# Substitutions in a minibinder against a DoxX family protein

The target was a DoxX family protein from Nitrospirota.

Target sequence: MTHPAGFLNRVIDHGAPAYLRIIRGVEALTPLFDLSVRLYLANIFWKGGMVKLSSWMSTVMLFTMVYDVPVLPPEVAAYLSTAVELGGSFLLAIGLAGRWAALSLFGLNIVAALSYGQLSEAALQEAFYWGILFLYFVLHGPGLISVDALLDRAYRRRQTTSATGRVASPQTASSGA

Starting binder sequence: SMSMYQFEQALINLVDEVLQADDQIAAAQDVIDDLKDEYDADPDEDTQIMISHMQKLLAYLEANA

Every structure and effect described here came from computational prediction of the complex, not from measurement.

Round 1. L57H, in helix 3 of the binder, was computed to be unfavorable relative to the starting design. L57 had packed against target M61 and M65, and histidine kept both neighbors. Its polar ring was probably a poorer match than leucine for two nonpolar methionines.

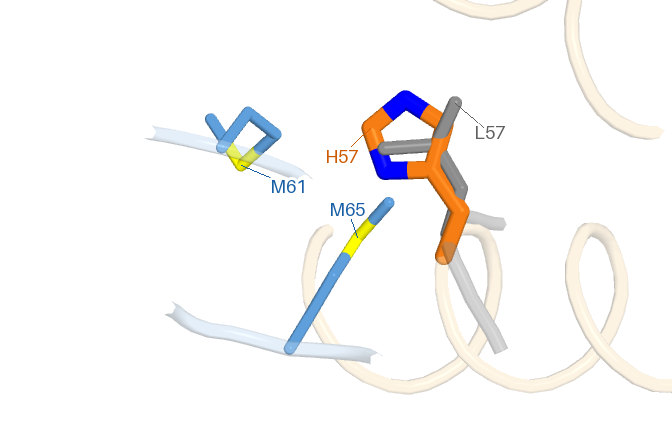
L57H beside target M61 and M65, with the old side chain in gray, the new one in orange and target residues in blue. Each close-up shows one of several predicted models, with close polar atoms joined by dashes; the description keeps to bonds found in a majority of the models.

Round 2. With Q9M+D46I, the modelled interaction got weaker. In helix 1, methionine lay against target V51 as glutamine had. In helix 3, isoleucine gave up the hydrogen bond from D46 to target S120. Binder I49 and Y60 also lost contact with target S120 and T64, respectively. The cost could not be assigned to either substitution alone.

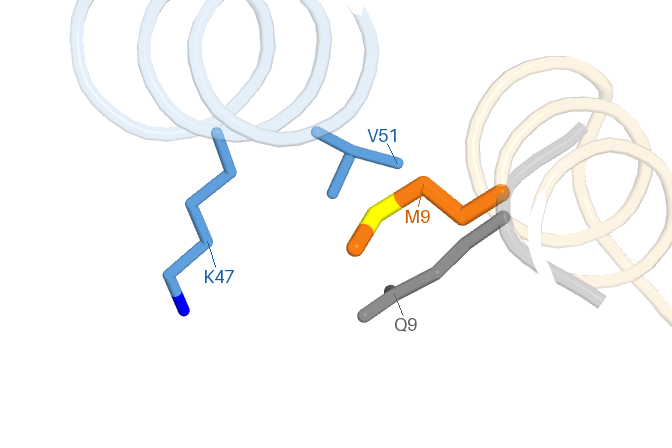
Q9M with target K47 and V51.

Round 3. E8M+H53I left the prediction essentially unchanged and was not kept. E8, in helix 1, had formed a salt bridge with target K52 and hydrogen bonds with target Y67 and Y116, whereas methionine found no stable partner. Isoleucine at 53 still met target V66, and binder S52 gained a hydrogen bond to target Q118. That gain, or relief of the repulsion between E8 and target E85, may have offset the losses.

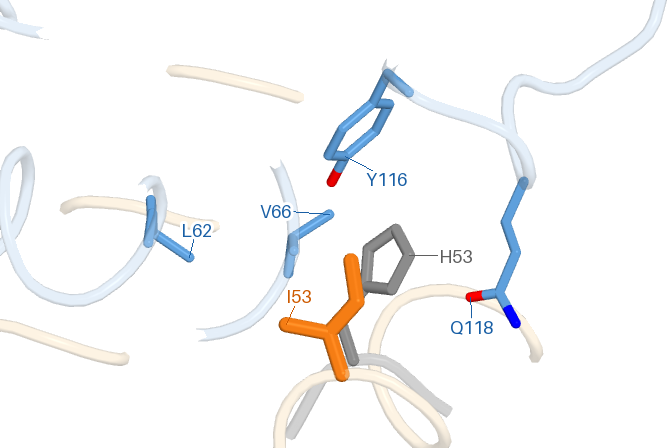
H53I with target L62, V66, Y116 and Q118.

Round 4. L57K+Y60R was predicted to bind far worse. The original helix 3 residues had together covered target M61, T64 and M65, but the variant could not be placed reliably on the target. Two positive charges were plausibly ill suited to this largely nonpolar patch.

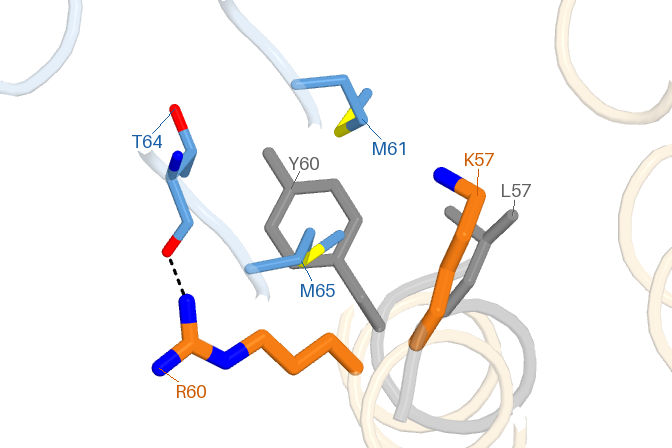
L57K+Y60R with target M61, T64 and M65.

Round 5. The predicted effect of K56S+L57Q was negative. Position 56 only grazed target M65 with either side chain. Glutamine at 57 stayed against target M61 and M65, while binder V15 lost contact with target L62. An amide beside the methionines seemed the likelier cause, in line with round 1, although it was not tested alone.

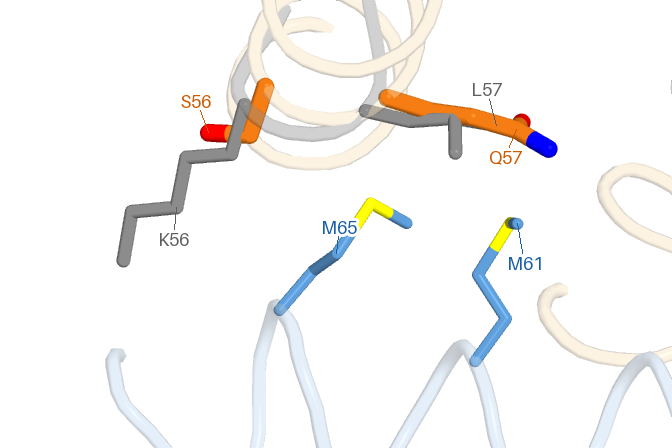
K56S+L57Q with target M61 and M65.

Round 6. Q9V+L19H, both in helix 1, came out behind in the prediction. Valine preserved the contact with target V51. L19 had rested on target S58 and M61, but histidine met target M57 instead. Binder Y60 also lost target M61, while binder H53 gained a hydrogen bond to the backbone of target Q118. Reduced cover of M61 may have mattered, though a cost from Q9V could not be excluded.

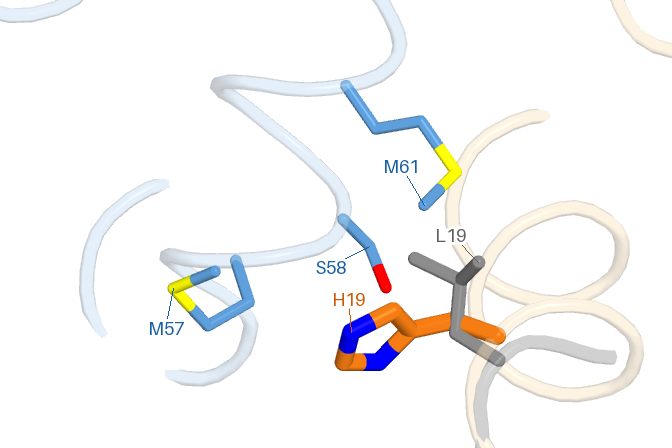
L19H with target M57, S58 and M61.

Round 7. L57E made the modelled interaction weaker. Glutamate remained against target M61 and M65, which offered no partner for its charge. Together with the histidine and glutamine variants, this suggested that the site needed a nonpolar side chain as well as contact.

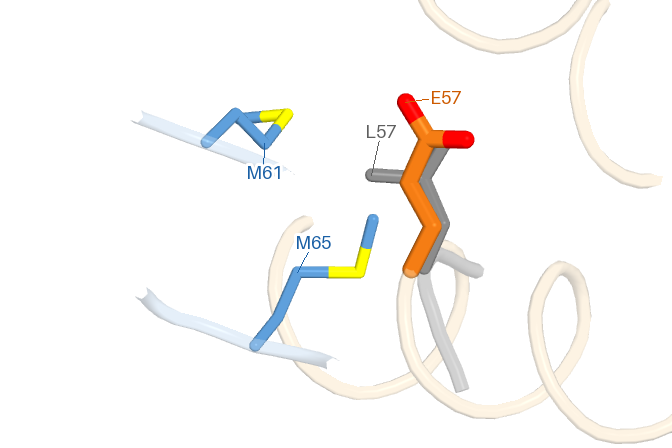
L57E with target M61 and M65.

Round 8. Y5F, in helix 1, was computed to be about neutral and was not kept. Tyrosine had touched target I44, G48 and W130, of which phenylalanine retained only G48. Binder Y60 also lost target T64. The contacts did not explain why these losses were tolerated.

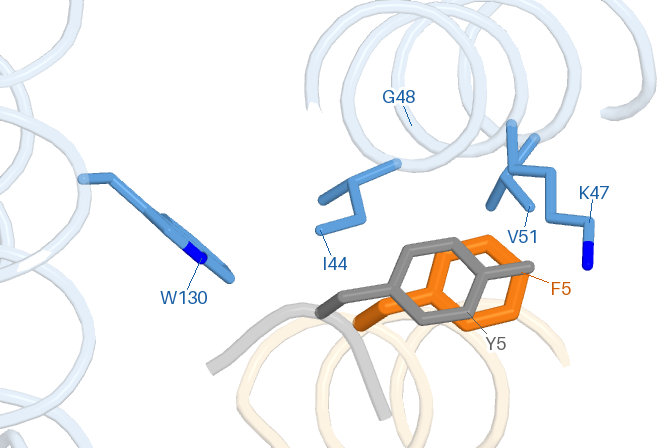
Y5F with target I44, K47, G48, V51 and W130.

Round 9. V15S was predicted to bind worse than the starting sequence, still the best design so far. From helix 1, valine had packed against target S58, M61 and L62, whereas serine merely brushed S58 and L62. Although binder I12 gained contact with target K52, the smaller, polar serine probably left this nonpolar site underfilled.

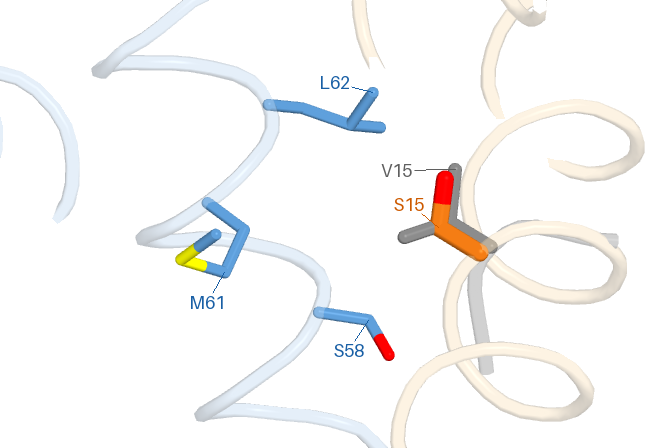
V15S with target S58, M61 and L62.

Round 10. S3N came out far ahead in the prediction and became the best design so far. In the loop before helix 1, serine had scarcely reached target E126, while asparagine lay against target W130. Binder M4 gained contact with target A112, and binder Y5 gained packing and a hydrogen bond with target E85. The larger amide may have used the broad tryptophan ring to seat this end of the binder more closely.

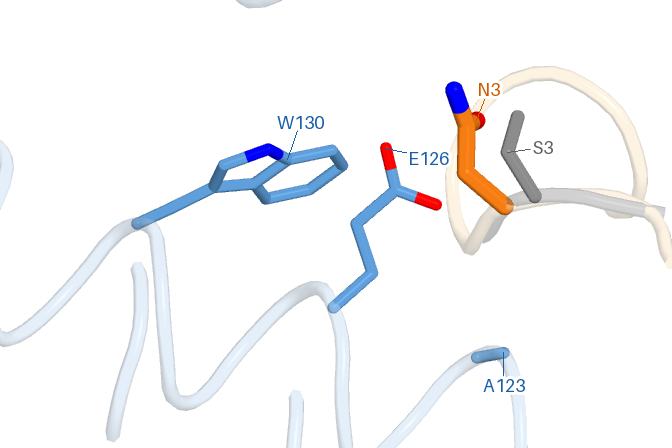
S3N with target A123, E126 and W130.

Round 11. F7S+I49N, added to the S3N design, had little predicted effect and was not kept. Position 7, in helix 1, traded a marginal contact with target L119 for one with target Y116. Asparagine at 49 retained target Q118 but lost L119 and S120, and binder V15 lost target L62. New contacts from binder N3, M4 and E8 to target E126, A113 and Y116, respectively, may have compensated.

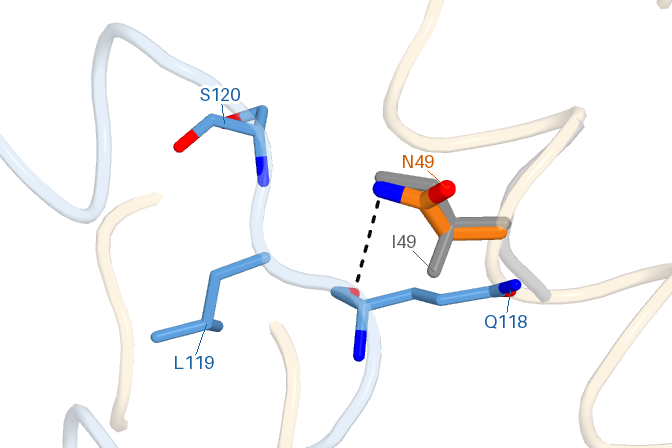
I49N with target Q118, L119 and S120.

Round 12. E45Q, in helix 3, came out level in the prediction and was set aside. Glutamine stayed against target S120 and added a hydrogen bond to the backbone of target E121, while binder H53 lost its packing with target Q118. The negative charge at 45 appeared dispensable.

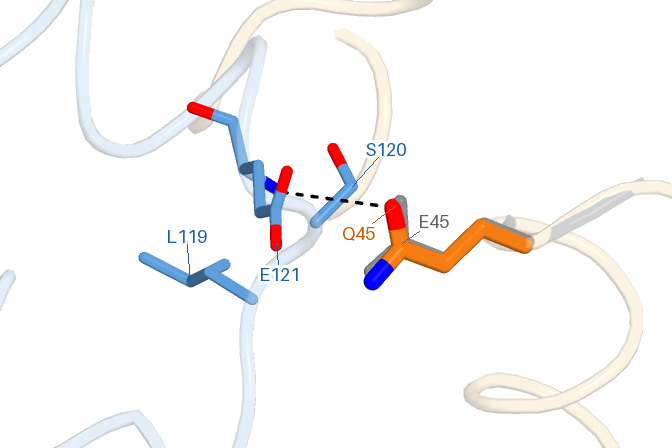
E45Q with target L119, S120 and E121.

Round 13. D46N+H53F was computed to be unfavorable. Asparagine preserved the hydrogen bond to target S120, and phenylalanine kept target V66 but lost Q118. The same loss had been tolerated in round 12, so the contacts gave no clear explanation.

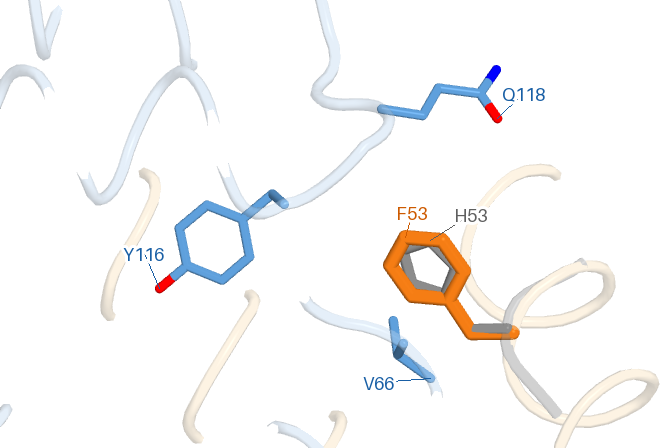
H53F with target V66, Y116 and Q118.

Round 14. With F7Q, the modelled interaction stayed about the same, and the S3N variant remained the best design so far. Glutamine replaced a glancing contact with target L119 by a hydrogen bond to the backbone of target Q118. Binder D46 lost its hydrogen bond to target S120, so gain and loss may have cancelled.

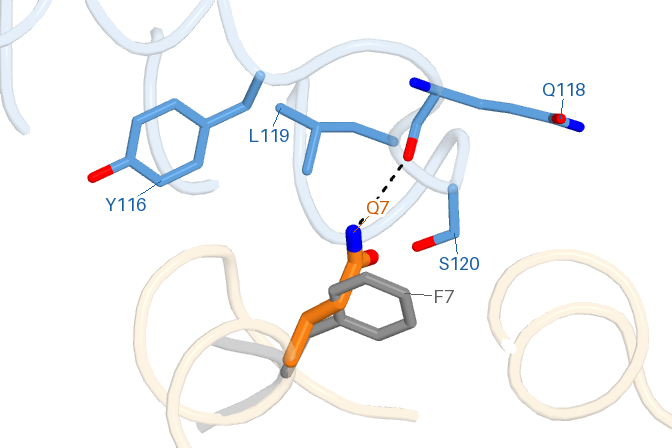
F7Q with target Y116, Q118, L119 and S120.

Round 15. For L11D+V15I, both in helix 1, the predicted effect was positive, and the pair was kept. Aspartate stayed against target L62 and added a hydrogen bond to target Y116. Isoleucine retained target S58, M61 and L62, perhaps filling that site more fully than valine. Binder N3, M4 and F7 gained packing with target E126, A113 and L119, respectively, while binder H53 lost packing with target Q118. Neither substitution was tested alone, so the credit belonged to the pair.

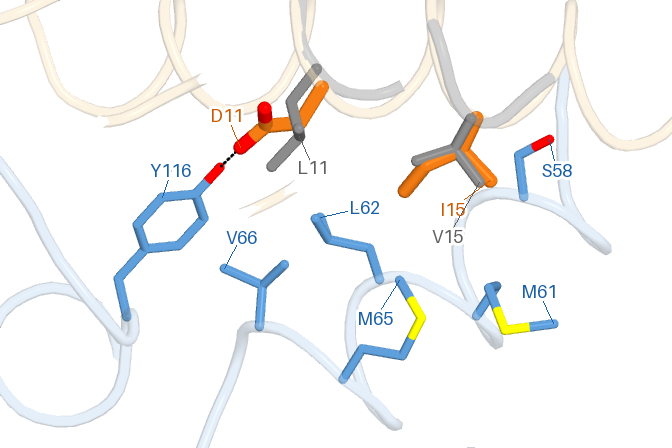
L11D+V15I with target S58, M61, L62, M65, V66 and Y116.

The best design overall carried S3N+L11D+V15I. It was predicted to bind far better than the start, with a confidently modelled interface.

Final binder sequence: SMNMYQFEQADINLIDEVLQADDQIAAAQDVIDDLKDEYDADPDEDTQIMISHMQKLLAYLEANA

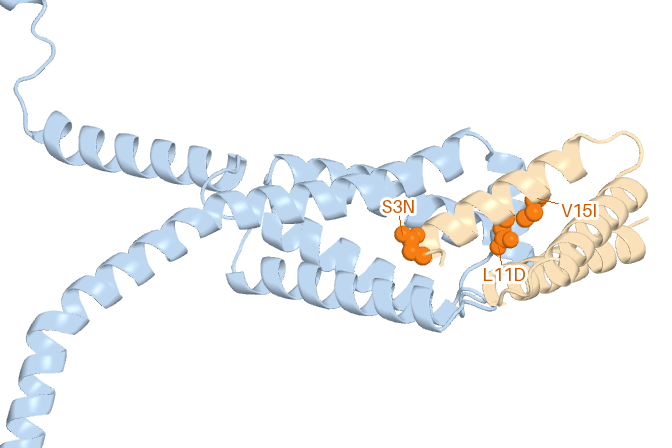
The final complex, with the target in pale blue, the binder in pale orange and the side chains of S3N+L11D+V15I as orange spheres.

The predictions favored nonpolar cover of target M61, L62 and M65, supplied by binder L57 and by valine or isoleucine at 15, alongside I12, L19 and Y60. Near the binder's N terminus, they strongly favored asparagine over serine at 3, where it joined binder M4 and Y5 around target W130. Between these patches, polar side chains had specific partners: binder E8 met target K52 and Y67, and binder D11, favored together with I15, met target Y116.

Variants with changes at binder positions 5, 7, 8, 45 and 49 were tolerated without predicted gain, some only as tested in pairs. The predictions argued against polar or charged residues at 57, most strongly in L57K+Y60R, and against serine at 15. Less certainly, because the evidence came from paired substitutions, they favored retaining binder L19 and D46.